Designing a minibinder against a Pseudomonas C39 family peptidase

Target sequence: MERAMPKVKPSTGGIYAQDVADLMRSEGVPASAFGNRNVADLTRYTSSGTPVVVRIADRIGGSDFSHFVVVDGVTTRNGVAVVAIRDPHGAQYFSPVATFEKNFTGEVVVPRSALK

Starting binder: MSELQQYVDKLEDALKGAKDKNDVLRIYLEYLIAFIEAVYKDGEKSEDTNKLLKKFRKLFKKYKKKQ

This is the structural model for those sequences.
Amino acid sequence: MERAMPKVKPSTGGIYAQDVADLMRSEGVPASAFGNRNVADLTRYTSSGTPVVVRIADRIGGSDFSHFVVVDGVTTRNGVAVVAIRDPHGAQYFSPVATFEKNFTGEVVVPRSALK
Amino acid sequence: MSELQQYVDKLEDALKGAKDKNDVLRIYLEYLIAFIEAVYKDGEKSEDTNKLLKKFRKLFKKYKKKQ
């Protein structure tokens, strides 16, 4: 059971997308981690309603701080392309794609159901 | 381990409002990520962490089945 916890690298101060995928898999949610993804990829993954987990840089603390958020989808609001986000701190919001792209690391955890 | 238990309690409350299987997954992932980040800050040394993850798993399966 202890081996189900994600492995973290203290020298980097964080959790990697693969660690999140491994944890989800151990919890019974098959998932894969990918790098170098873009918003078009997120649109594809979420098109049937399946959420994905993405890593974003902390805008206040710079690139040394980052965290994971849940992306529910990519859509348009008032003529602006936006990413629908659930931040673990309880916030749900829409981020303009242009803003999201500045902070998105390209790391994503995709549940198997989104890869049909 | 009362502080980490709150993530399980909050997850259950949020899952009661889930509208479909994707909503269950969205809520589960949100709280799982919050939990793991809290565990990381705490030094990753609690034996109770695995017990709490089992509760996460049980809640996920319960509410997914309800949809």

All structures and binding outcomes here are computed predictions, not measurements.

1. What does L32M+E47M do to the starting binder? Prediction: it comes out behind. In helix 2, M32 keeps the leucine's contact with target L23 and also reaches target M24 and E27, while loop residue 47 makes no lasting contact either way. Binder Y40, T49 and R57 each lose an interaction, which may outweigh methionine's longer reach. The starting binder remains the parent.

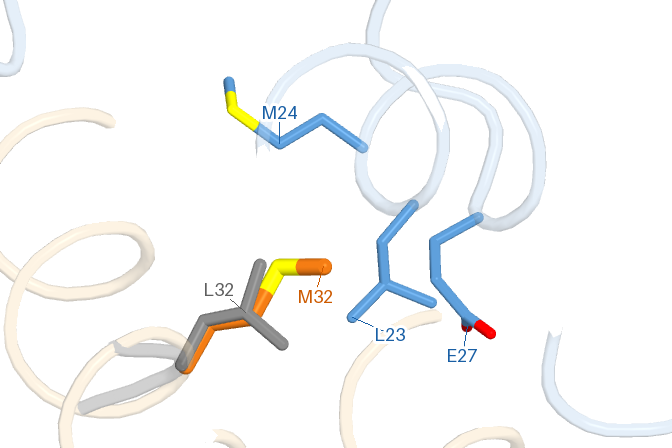
L32M beside target L23, M24 and E27, with the old side chain gray, the new one orange and target residues blue. These views use one predicted model apiece and draw its polar contacts as dashes; a bond that most other predictions lack is treated as absent in the text.

2. How does I33V+E37N+D42E+G43P fare? Prediction: this variant is more likely to bind, and becomes the parent. The smaller V33 still rests on target V53 and F68, exchanging target P88 for V69 and V70. Where E37 only grazed the surface, N37 lies against target H67 and hydrogen-bonds to the target F68 backbone. Loop positions 42 and 43 make little or no contact, so the helix 2 substitutions are the likelier source of the gain, though neither is tested alone.

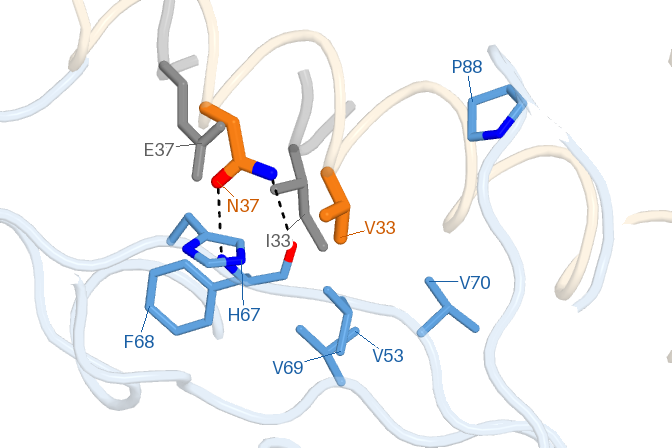
I33V and E37N with target V53, H67, F68, V69, V70 and P88.

3. What follows from Y7W+L25F+Y28A+P43A? Prediction: a far weaker binder is expected, with no reliable pose, and the parent stays. In the parent, Y7 hydrogen-bonds to target H89, L25 rests on target P51 and P111, and P43 skims target V8. Binder Y28 lies over target E27 and V29, hydrogen-bonding to the glutamate. Losing that ring or crowding the prolines could be costly, but the causes cannot be separated.

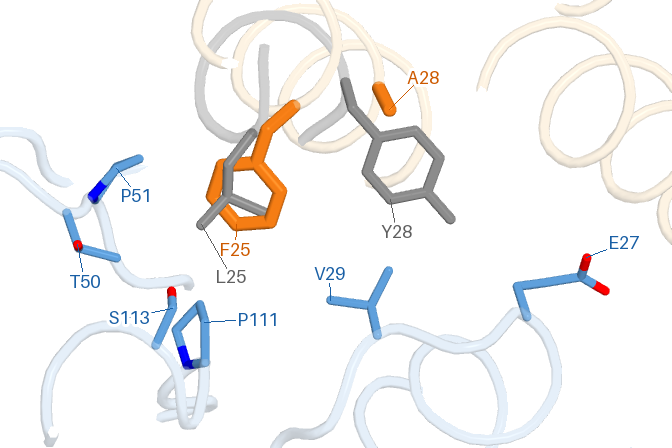
L25F and Y28A near target E27, V29, P51 and P111.

4. Does S46E, in a binder loop, change anything? Prediction: it comes out about level and is not kept. The serine had no stable contact, whereas the glutamate forms a salt bridge with target K7. Meanwhile binder Y7 loses its hold on target H89. That loss may offset the gain, or an exposed charge pair may simply be worth little.

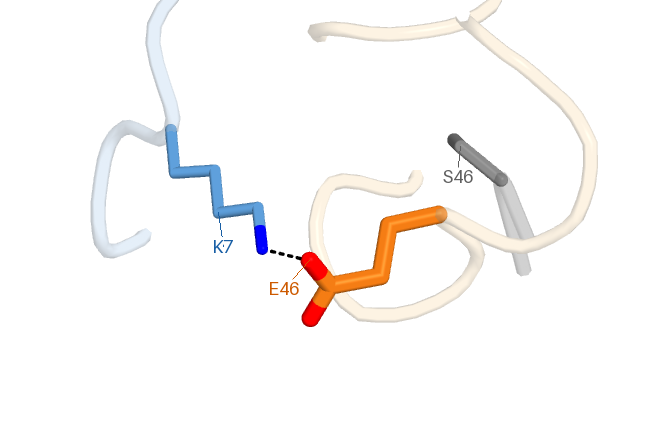
S46E next to target K7.

5. Where does F35K+Y40F+P43L+L53F land? Prediction: behind the parent, which is retained. The binder shifts on the target. Its F35, Y40 and L53 all lay against target M5, and Y40 also hydrogen-bonded to the target P6 backbone. Now K35 pairs with target E27, while F40, L43 and F53 find no lasting partners. The salt bridge apparently cannot make up for the lost nonpolar packing.

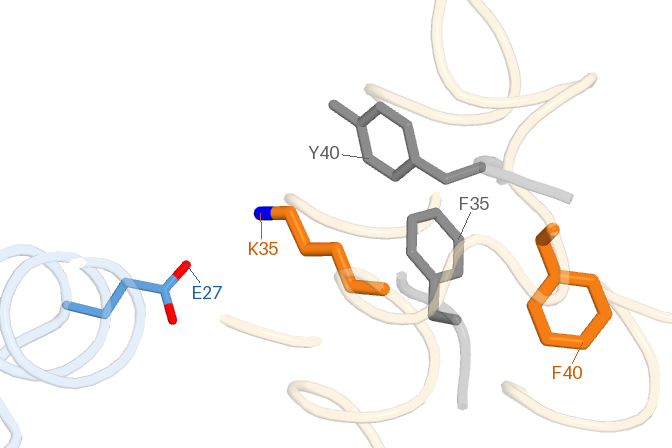
Y40F and F35K with target E27, the old binder overlaid on the new pose.

6. What is the effect of E30I, in helix 2? Prediction: it is computed to be favorable, giving a new parent. The glutamate lay against target R86 and P88, forming a salt bridge with the arginine. Isoleucine gives up the charge pair, keeps both neighbors and adds target V70. Nearby, binder A34 settles onto target P88 and binder N22 hydrogen-bonds to the target G49 backbone. This lone substitution suggests that a snug nonpolar fit matters more here than charge pairing.

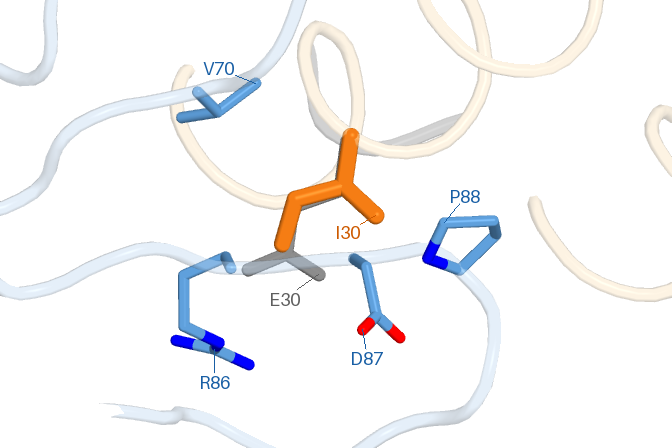
E30I among target V70, R86, D87 and P88.

7. How does I30L+A34K compare? Prediction: by the model it is less likely to bind, so the parent stands. L30 only brushes target V70 and R86, which isoleucine fitted closely. K34 keeps alanine's contact with target P88 and adds a hydrogen bond to its backbone. Isoleucine's branching near the backbone may suit position 30 better, although the long lysine could share the blame.

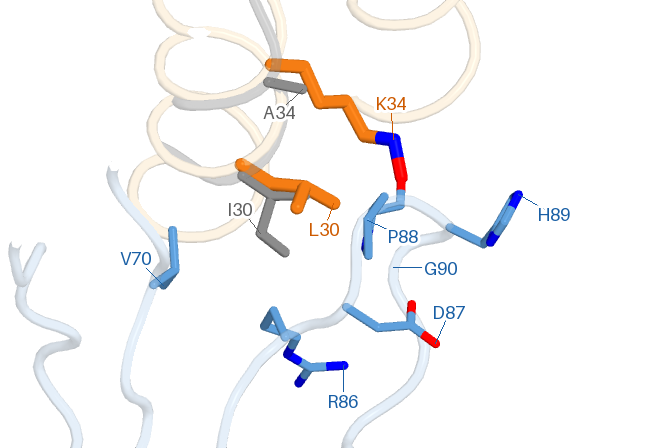
I30L and A34K near target V70, R86, P88 and G90.

8. What happens with Y7F, in helix 1? Prediction: essentially no change, and tyrosine stays. Both rings rest on target P88. The tyrosine's hydrogen bond to target H89 is already absent in this parent, so its hydroxyl seems to have little left to contribute.

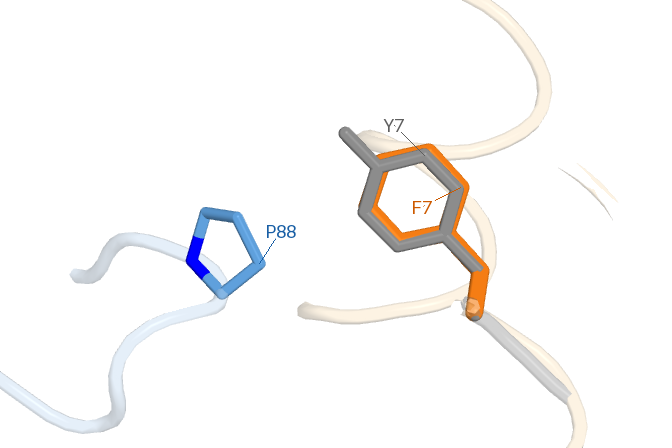
Y7F against target P88.

9. What comes of L25T+I36H+Y40R+T49I? Prediction: the variant falls far behind, with no dependable placement on the target, and is dropped. In the parent, L25 touches target P111, I36 sits among target I15, V20 and L23, Y40 spreads over the target's N-terminal loop, and T49 meets target M5. Putting polar or charged groups on these largely nonpolar surfaces is a plausible cause, but no one substitution can be singled out.

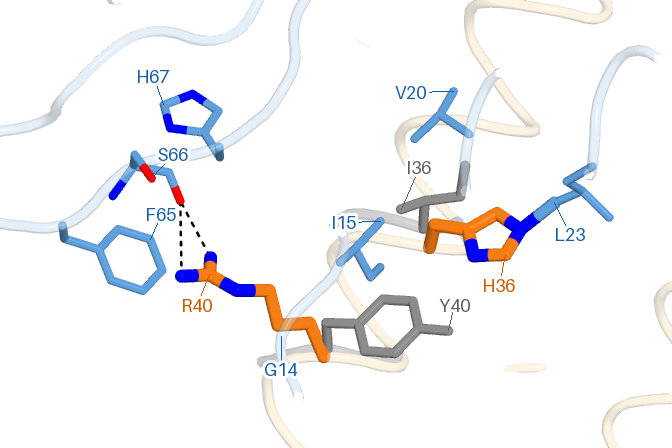
Y40R and I36H near target G14, I15, V20 and L23.

10. How does N22T+L25I perform in helix 2? Prediction: it roughly ties with the parent, which is kept. T22 loses the asparagine's hydrogen bond to the target G49 backbone and only skims that loop. I25 leaves target P111 and lightly touches target S113. Since both contacts loosen without a clear penalty, this end of the helix appears tolerant.

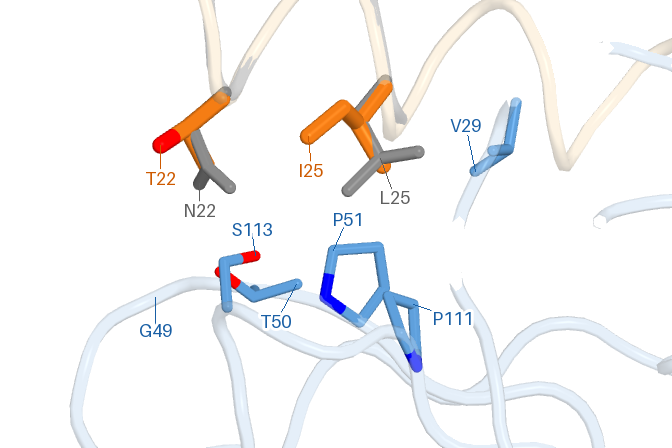
L25I and N22T near target G49, T50, P111 and S113.

11. What does L53E do in helix 3? Prediction: it is computed to be strongly unfavorable, and leucine stays. The leucine fits against target M5, L23 and E27, whereas glutamate retains only M5. Binder V39 and Y40 also lose touch with that methionine. The likely problem is a negative charge placed on a hydrophobic patch, close to the target's own acidic E27.

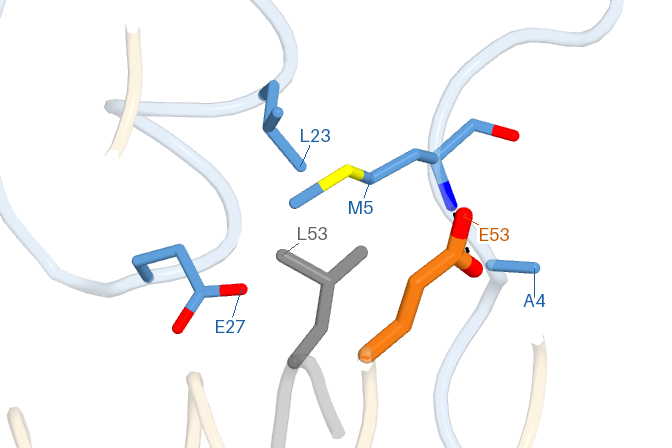
L53E with target A4, M5, L23 and E27.

12. And F56Q+R57V, in the same helix? Prediction: neither ahead nor behind, leaving the parent in place. F56 scarcely reached target E27, and Q56 has no regular partner. V57 still leans on target E27, but the arginine's salt bridge to target E2 and its backbone hydrogen bond with E27 are gone. Binder Y28 also lets go of that glutamate. These interactions may be dispensable, or offset by new packing of binder L25 and L29 on target P51.

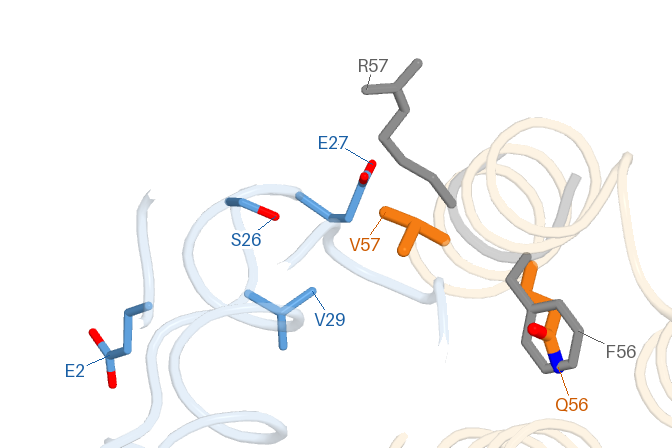
R57V and F56Q near target E2, S26, E27 and V29.

13. What is the result of A34W, in helix 2? Prediction: a much weaker binder is expected, so alanine is retained. Alanine sits directly on target P88, yet the far larger tryptophan hardly meets it. Further along the helix, binder Y40 loses target M5 and P6. The bulky ring probably disturbs how the helix seats, and a need for a small residue would also fit the earlier variant containing A34K.

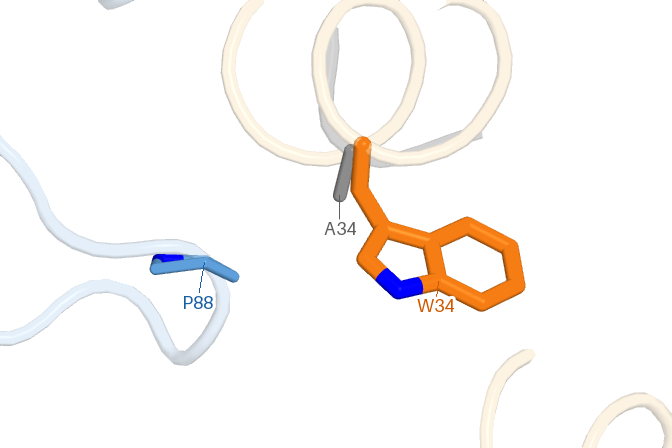
A34W beside target P88.

14. Does R26F alter the picture? Prediction: binding is about as likely as before, and arginine stays. In helix 2, R26 rests on target P51, hydrogen-bonds to the target G49 backbone and pairs with target D72, but lies near the like-charged target R86. Phenylalanine lies against target P51, D72 and R86. Added packing and relief of repulsion may balance the lost polar bonds.

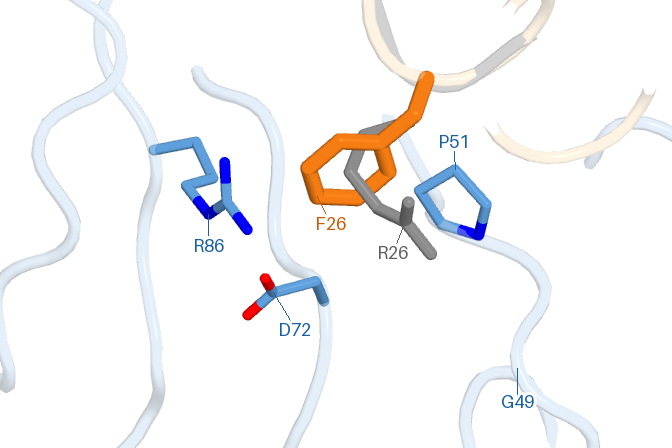
R26F among target G49, P51, D72 and R86.

15. Where does Y40A+F60Y end up? Prediction: it comes out ahead and takes over as the parent. Y40 covered target M5, P6, V8, G14 and I15 and hydrogen-bonded to the P6 backbone, while A40 touches only target I15. In helix 3, Y60 rests on target V29 just as phenylalanine did. The contacts do not explain the gain, and neither substitution is isolated. Still, the tyrosine at 40 looks dispensable, so its lost contacts are a doubtful explanation for earlier setbacks.

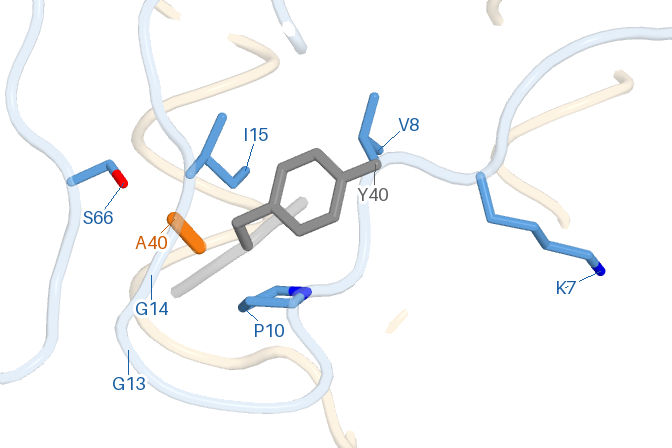
Y40A near target V8, P10, G14 and I15.

16. What about N22Q+K65A? Prediction: there is no appreciable difference, and the parent is unchanged. The longer Q22 moves its hydrogen bond from the backbone of target G49 to that of target S48, and lies along target G49 and T50. Binder position 65, in helix 3, stays free of regular contact. One backbone bond seems to serve as well as the other.

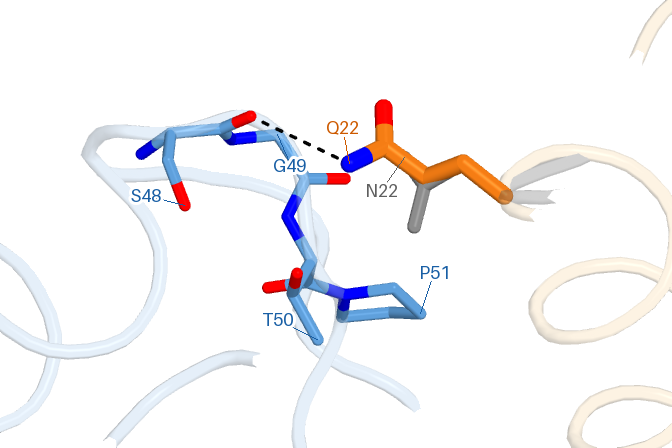
N22Q beside target S48, G49, T50 and P51.

The best design overall is variant 15, carrying E30I+I33V+E37N+Y40A+D42E+G43P+F60Y. It comes out far ahead of the starting binder in the prediction, and its interface is modelled with confidence.

Final binder: MSELQQYVDKLEDALKGAKDKNDVLRIYLIYLVAFINAVAKEPEKSEDTNKLLKKFRKLYKKYKKKQ

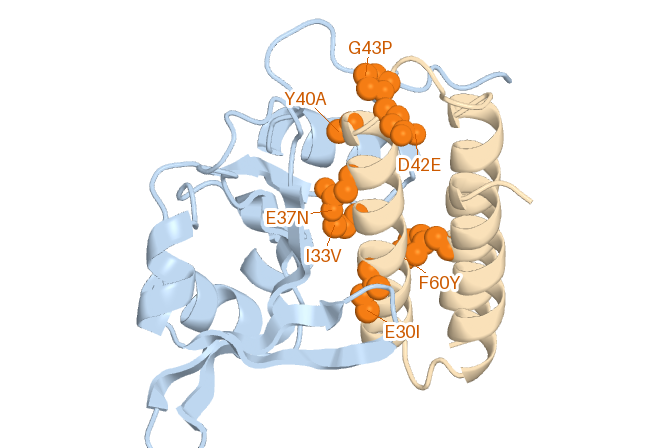
The whole final complex, with the target pale blue, the binder pale orange and side chains that differ from the start as orange spheres.

For this target, the predictions favor a closely fitting, mostly nonpolar face on binder helix 2. The best-supported choices are isoleucine at 30, against target R86 and P88, and a small alanine at 34, also on P88. Binder L29 and V33 cover the patch around target V53, I36 meets target I15, V20, L23 and F68, and N37 offers an amide to the target F68 backbone, though none of these is tested alone. Helix 3 needs a nonpolar residue at 53, with leucine favored against target M5 and L23. Binder aromatics at 28 and 60 flank target V29, and alanine suffices at 40.

Binder positions 7, 22, 25, 26, 46, 56 and 57 accept at least some substitutions with little predicted effect, and an extra salt bridge is no guarantee of a gain. The predictions argue most clearly against bulk at 34 and negative charge at 53, and more tentatively against polar replacements on the nonpolar face around 35 and 36.